The target, the chemotaxis protein CheW from Hahellaceae: MRSHESSSAQISCLLLPMKHTDFLLPNTSVAEIIEYSEPTPLPDGPVWLAGHIQWRGQQVPLVQAEAMDGNENNLIREGGRIAVTNGVGEHHQAQPFIAFVTRGLPRLVKVKSEEIAPSENVGENKPGDPVISMYVTFSGEEVIIPDLEYMEQCIYEAVKTA

The starting design, an 86-residue minibinder: DEEEEELSAFSEIVFEHLISIAQKFQQRGNGNSLDHAVELIEEVPEGEKSREDVYRELVERHGSPVSDILLDLVLQEEEEEEEEEE

The predicted pose of the binder on its target:
Amino acid sequence: MRSHESSSAQISCLLLPMKHTDFLLPNTSVAEIIEYSEPTPLPDGPVWLAGHIQWRGQQVPLVQAEAMDGNENNLIREGGRIAVTNGVGEHHQAQPFIAFVTRGLPRLVKVKSEEIAPSENVGENKPGDPVISMYVTFSGEEVIIPDLEYMEQCIYEAVKTA
Amino acid sequence: DEEEEELSAFSEIVFEHLISIAQKFQQRGNGNSLDHAVELIEEVPEGEKSREDVYRELVERHGSPVSDILLDLVLQEEEEEEEEEE
């Protein structure tokens, strides 16, 4: 019959302002957006693991996703918000949520496939490289679809070791 | 055109990746406050979406509070244009 005659499917996503490149995530992956609060630091943790915050009666690890390459210059140092995401990987029972710092308030967007294009090639030292699942252009702007499961694993390992 | 076909295939791969993420997280349920708020707003007629009613319904349906930031985010997209005209 036909496959693309009607308007394309869409998916509701959150566009999260970050320090260097905004993150694009489906709504279902995001549990909450909250005001920034100072985390309880984790001694001897990596620079990107800010510590733990209290949320809904539990301790949630808070990270700086773009600094997971180890570079302190990728830390968000002023104000911002916190995005709490649902755990989905192997450790979701022990670590039901992870959180990361954003630069500000997100935007709700509806993503259609025709709004997505390949990103121009980026240099090898792109901030946030370790957590990038896909690096694409959405409506003319470069965005990252982060690898939340990779982030979960890194956080689990770092907390366990500390 | 070959470039258009390659772009369309790329776009489909990315779009299916987003769907895959969404489906994986949808099964967790407990932490989907944003998705629940968006769904509720879409169900309610435009003139019946008071902030207090939406908050109350979310708590009744899902048993957990939502932040003021999340609620403002969902509600603001419908009301920002009226404020800018003043």

Binder helix 1 lies along a largely nonpolar stretch of the target that includes I11, P26, V88, I116 and M134. Helix 2 sits by the target's L14 and N27, while helix 4 and the loop before it meet the target's E32–E35 and L105–L108. Structures and outcomes here are all computed, so each verdict comes from a prediction and not an assay.

Trial 1 puts I69→V on the binder, and predicted affinity matches the running best, the starting design. In helix 4, isoleucine rests against the target's I33, I34, E35 and L105. Valine, one carbon shorter, keeps I33, I34 and E35 and trades L105 for R81. A smaller branched hydrophobe seems adequate, but I69 stays.

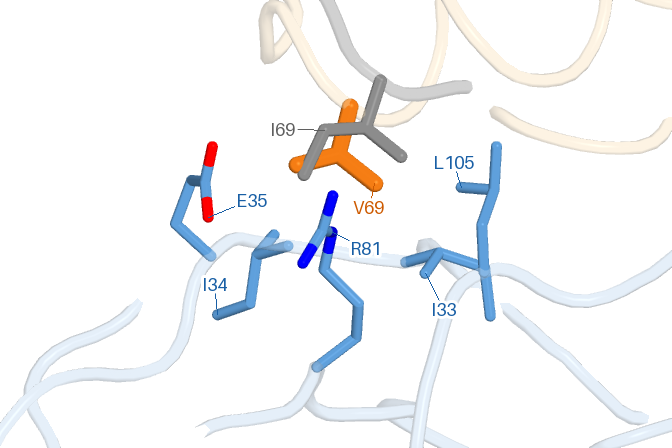
I69→V near target I33, I34, E35, R81 and L105, with the old side chain gray, the new one orange and target residues blue. Each close-up shows one of several predicted models, with close polar atoms joined by dashes; a bond that most other predictions lack is treated as absent in the text.

In trial 2 the binder is modified through E77→A, and its predicted affinity rises sharply. The helix 4 glutamate lies against the target's L108, which alanine only grazes. Removing a charge from beside a leucine plausibly helps, and alanine suits a helix. The pose shifts too: binder N32 gains hydrogen bonds to the target's R56 and N86 and a contact with F97, while binder S33 loses its bonds to A31 and R56. The benefit may therefore be partly indirect. This variant becomes the running best.

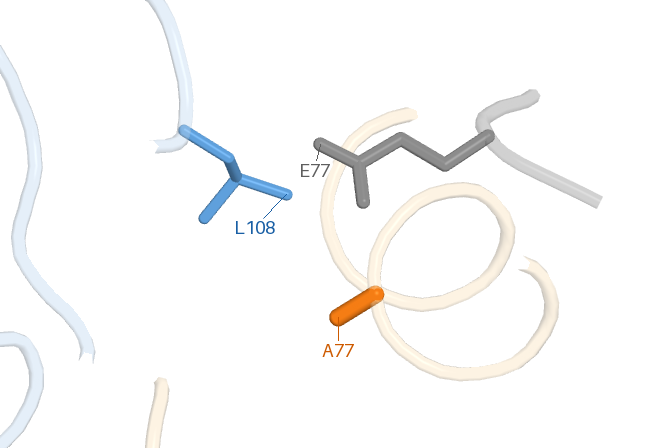
E77→A beside target L108, with the old binder laid onto the new pose.

Trial 3 tests L34→F, and the predicted verdict is a large loss. In helix 2, leucine nestles against the target's L14 and N27, and its backbone hydrogen-bonds to that of V30. With phenylalanine the model cannot place the binder reliably, so there are no new contacts to read. A rigid ring may not fit the space that leucine fills.

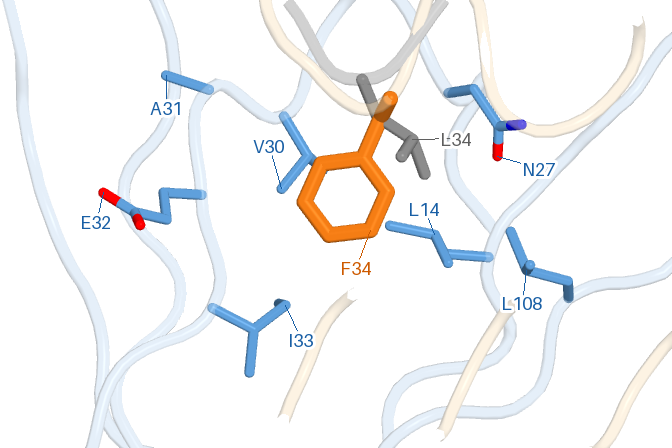
L34→F among target L14, N27, V30, A31, E32, I33 and L108.

Trial 4 makes V14→I/E84→T, and predicted affinity increases over the running best. In helix 1, valine touches the target's I116, M134 and V136. Isoleucine keeps these and also reaches A117 and P118, although binder F10 gives up A117 and V136, and binder S11 loses a hydrogen bond to the target's S113. In helix 4, E84 has no lasting partner, and threonine just brushes the target's K110. Fuller nonpolar packing at position 14 is an appealing explanation, but neither replacement is tested alone. Both join E77→A in the running best.

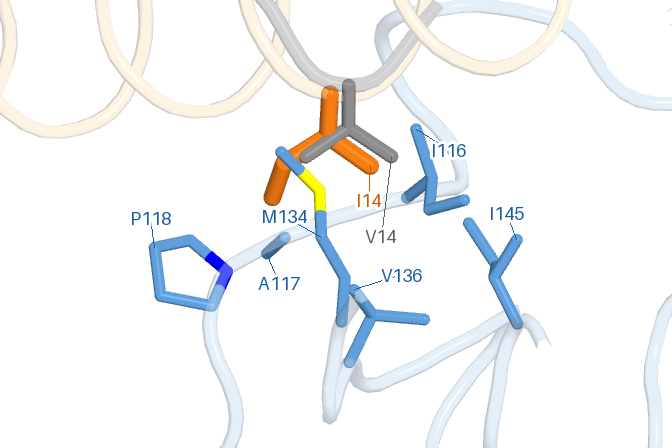
V14→I against target I116, A117, P118, M134, V136 and I145.

With N30→D in trial 5, modelled affinity falls steeply. This loop asparagine hydrogen-bonds to the target's N86, whereas aspartate holds no stable contact. Nearby, binder N32 loses the target's N86 and F97, and binder S33 loses T28. Aspartate has nearly the same shape but carries a charge and lacks the amide's hydrogen-bond donor, either of which could unsettle the loop.

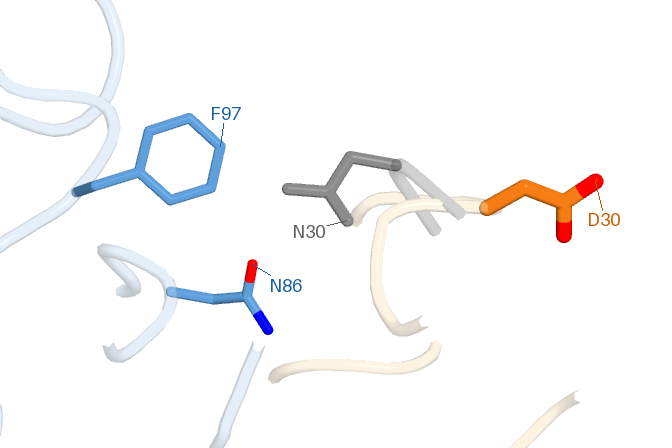
N30→D near target N86 and F97.

Trial 6 combines E5→Y/F25→Y, and the computed verdict is a heavy loss. Both lie in helix 1, where position 5 makes no persistent target contact as either residue. F25 sits among the target's T28, S29, N86, V88 and L148, and tyrosine keeps the same neighbors. Binder N32 loses the target's R56, N86 and F97, though new contacts appear, including a salt bridge from binder E42 to target K110. The added hydroxyl may disturb the adjoining loop, but this pair cannot assign the blame.

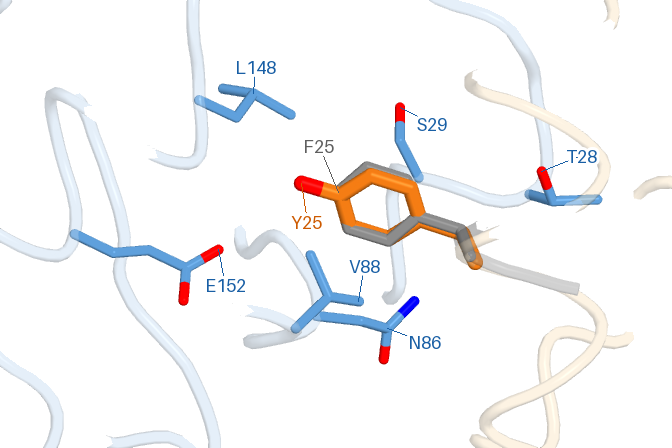
F25→Y among target T28, S29, N86, V88, L148 and E152.

Trial 7 places F25→Y/I69→E on the binder, and predicted affinity drops far below the running best. Y25 keeps the ring's contacts and hydrogen-bonds to the target's E152. E69 loses the target's P106, forms a salt bridge with R81 and bonds to the backbone of E35, but also comes close to E35's negative charge. Binder R28 loses the target's G87, and binder N30 its bond to N86. The new polar bonds apparently fail to repay the cost of putting polar groups where hydrophobes sat.

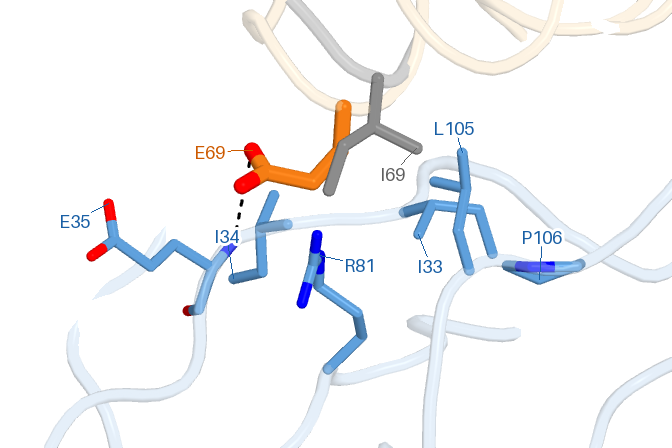
I69→E near target I33, I34, E35, R81, L105 and P106.

Trial 8 returns to L34→F, now with I14 and T84 present, and expected affinity falls sharply. Here leucine touches the target's L14 and N27 and makes backbone hydrogen bonds with both N27 and V30. Phenylalanine again leaves the binding pose uncertain. Seeing this in two backgrounds strengthens the inference that the ring is a poor fit.

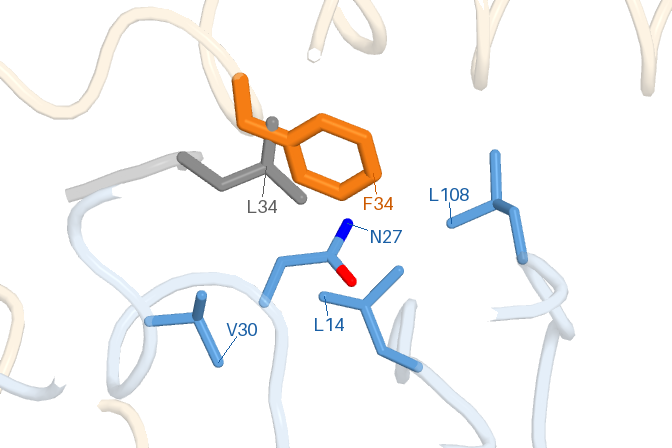
L34→F beside target L14, N27, V30 and L108.

Trial 9 tries I13→S, and the predicted verdict is neutral. This helix 1 isoleucine only skims the target's M134, and serine makes no regular contact. Unlike its neighbor I14, it lies at the rim of the interface, so there is probably little packing to lose. The running best keeps I13.

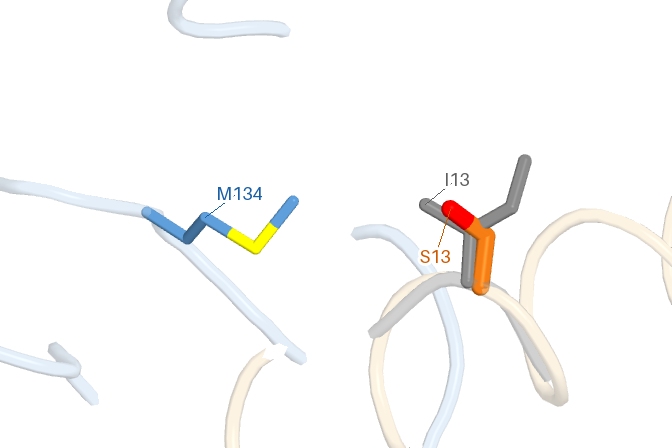
I13→S near target M134.

Trial 10 introduces F25→Y/Q76→E, and predicted affinity decreases greatly relative to the running best. Y25 again bonds to the target's E152, while binder R28 loses G87 and binder N30 loses N86. In helix 4, Q76 leans on the target's L108, a contact glutamate does not maintain. An acid beside that leucine could be unfavorable, as trial 2 suggests, but its effect is not separated from the tyrosine's.

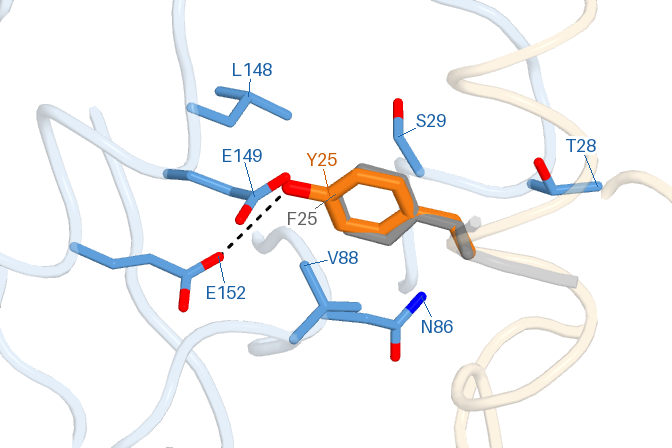
F25→Y surrounded by target T28, S29, N86, V88, L148, E149 and E152.

In trial 11 the binder receives I69→E alone, and its modelled affinity falls a long way. Isoleucine contacts the target's I33, I34, R81, L105 and P106. Glutamate again gives up P106, pairs with R81 and bonds to the E35 backbone, close to that residue's like charge. Since valine is tolerated, the likely problem is a carboxylate placed among hydrophobes and next to another acid. A salt bridge does not by itself make a replacement favorable.

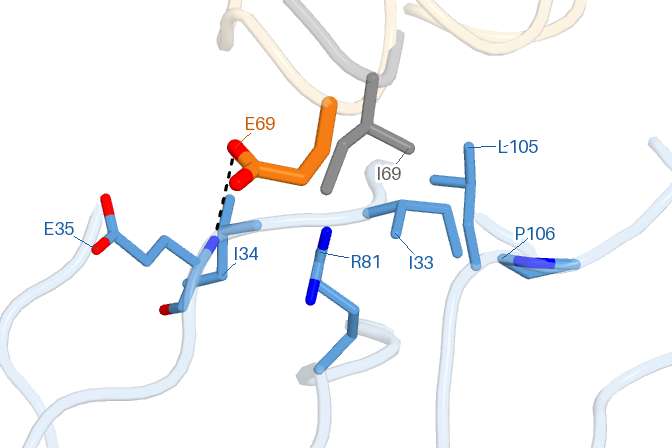
I69→E with target I33, I34, E35, R81, L105 and P106.

Trial 12 tests L73→I, and the predicted verdict is a loss. From helix 4, leucine reaches the target's L14 and P106. Isoleucine keeps P106 but exchanges L14 for L105 and L108, and across the interface binder R28 and N30 lose the target's G87 and N86, respectively. The two side chains are isomers, so shape probably matters: branching nearer the backbone may keep the residue from reaching L14.

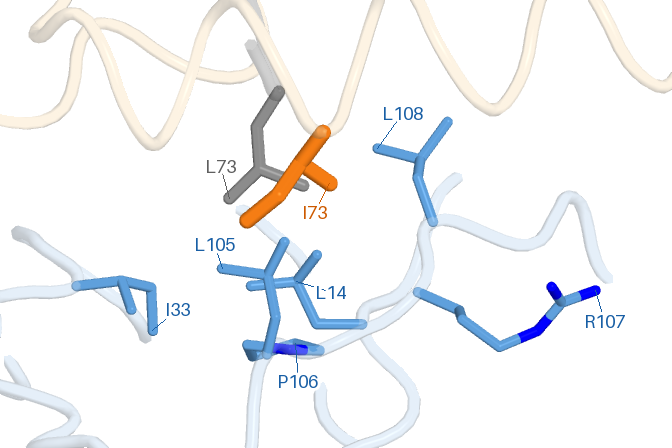
L73→I among target L14, I33, L105, P106, R107 and L108.

Trial 13 puts E5→Y/L34→F on the binder, and predicted affinity is far lower than for the running best. E5 has no settled partner, whereas L34 holds its place against the target's L14, N27 and V30. The variant yields no trustworthy pose. L34→F does that on its own, so little can be learned here about position 5.

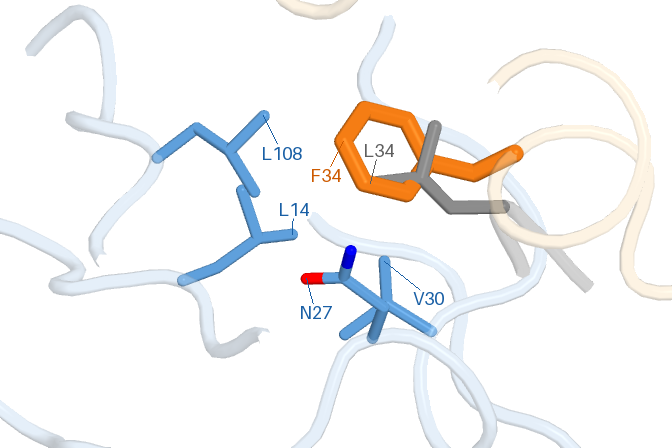
L34→F near target L14, N27, V30 and L108.

In trial 14 the only replacement is F25→Y, and computed affinity falls. Tyrosine retains the target's T28, S29, N86, V88 and L148 and adds the bond to E152, yet binder R28 loses both its hydrogen bond and its packing with the target's H92. The hydroxyl is thus unfavorable by itself, perhaps because accommodating it displaces neighboring binder residues. The decline is milder than in trials 6, 7 and 10, suggesting that the accompanying replacements add to those losses.

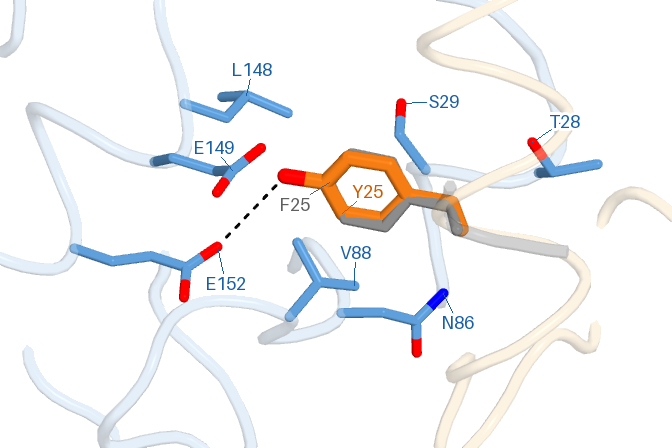
F25→Y with target T28, S29, N86, V88, L148, E149 and E152.

Trial 15 tries E39→H, and the verdict is no real change in predicted affinity. Neither side chain at this helix 2 position engages the target consistently, which probably explains why the charge is dispensable. The replacement is not carried forward.

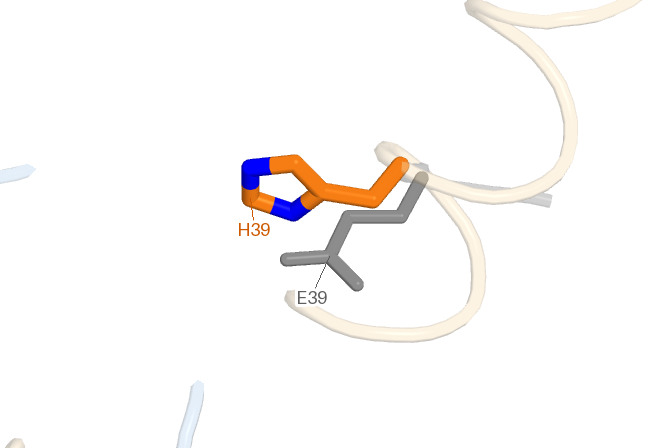
E39→H, with no target residue close enough to be drawn.

Trial 16 makes F25→Y/L73→I, and predicted affinity ends up far below the running best. Y25 keeps its usual neighbors but lacks the E152 bond, while I73 leaves the target's L14 for I33, L105 and L108, retaining P106. Binder R28 loses its bond to the target's H92, and binder N32 its bonds to R56 and N86. Each replacement is unfavorable alone, and their costs appear to accumulate.

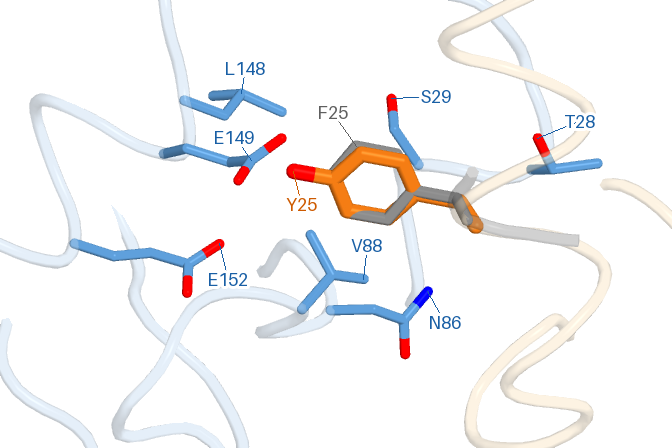
F25→Y amid target T28, S29, N86, V88, L148, E149 and E152.

Trial 17 modifies helix 1 through H17→F/Q26→A, and expected affinity falls markedly. H17 hydrogen-bonds to the target's S133 and lies against M134 and I145. Phenylalanine touches these same residues but cannot make the bond. Q26 scarcely meets the target's T28, whereas alanine settles against it. Binder N32 also loses the target's N86 and F97, and binder L34 its backbone bond to N27. The missing S133 bond is a plausible cause, though neither replacement is isolated.

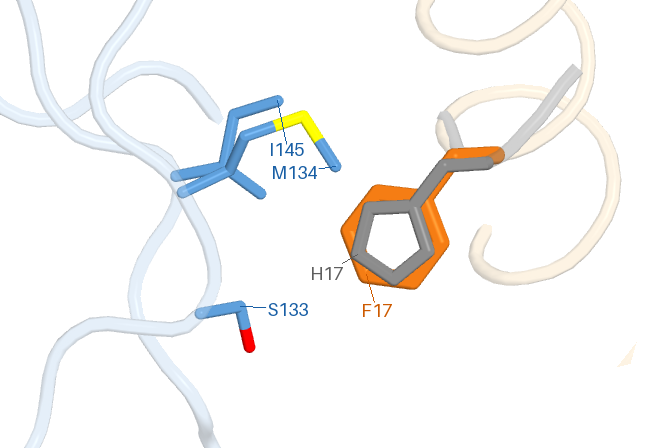
H17→F beside target S133, M134 and I145.

Trial 18 tests L34→A, and the predicted verdict is a large loss. Alanine removes most of the side chain that meets the target's L14 and N27, and the model finds no dependable placement for the binder. With both a larger and a smaller residue faring badly, this spot seems to need a close fit, perhaps to hold the backbone in position against N27 and V30.

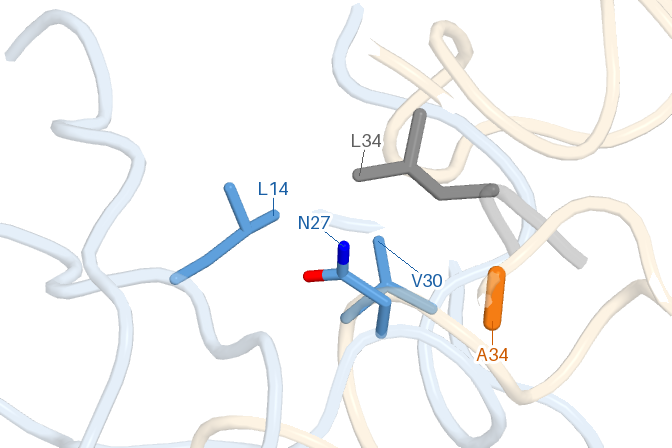
L34→A near target L14, N27 and V30, with the variant laid onto the earlier design's pose.

The best design overall comes from trial 4 and carries V14→I/E77→A/E84→T. It has a confidently modelled interface and far higher predicted affinity than the start.

Its sequence is: DEEEEELSAFSEIIFEHLISIAQKFQQRGNGNSLDHAVELIEEVPEGEKSREDVYRELVERHGSPVSDILLDLVLQAEEEEEETEE

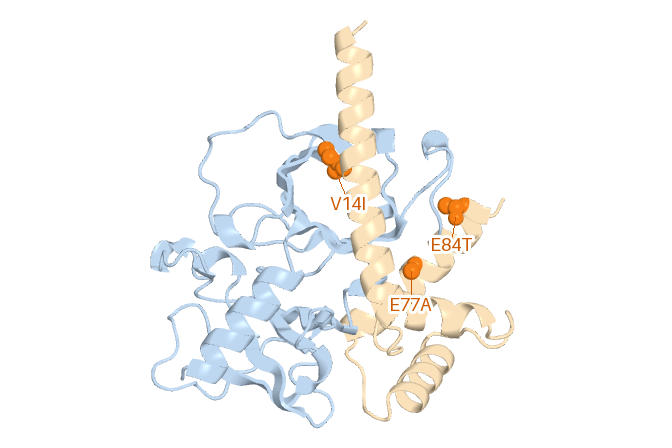
The whole final complex, with the target pale blue, the binder pale orange and side chains that differ from the start as orange spheres.

Against this target, the predictions favor closely fitted nonpolar side chains. Binder position 34 wants leucine against the target's L14 and N27, with both phenylalanine and alanine to be avoided. Position 73 prefers leucine to isoleucine, and position 25 prefers phenylalanine to tyrosine beside the target's V88 and L148. Position 69 suits a branched hydrophobe, isoleucine or valine, and disfavors glutamate near the target's E35. At position 77, beside the target's L108, small neutral alanine does much better than glutamate. Isoleucine at 14, covering the target's I116–P118, M134 and V136, is favored together with threonine at 84, though their shares are unknown.

Among polar contacts, the predictions favor asparagine over aspartate at binder position 30, facing the target's N86. The bonds from binder R28 to target G87 and H92, and from binder N32 to target R56 and N86, often vanish in poorer variants and look worth preserving, as does, more tentatively, that from binder H17 to target S133. Binder positions 13 and 39 tolerate the replacements tried. What the predictions discourage is trading a well-fitted hydrophobe for a polar group simply to gain a hydrogen bond or salt bridge.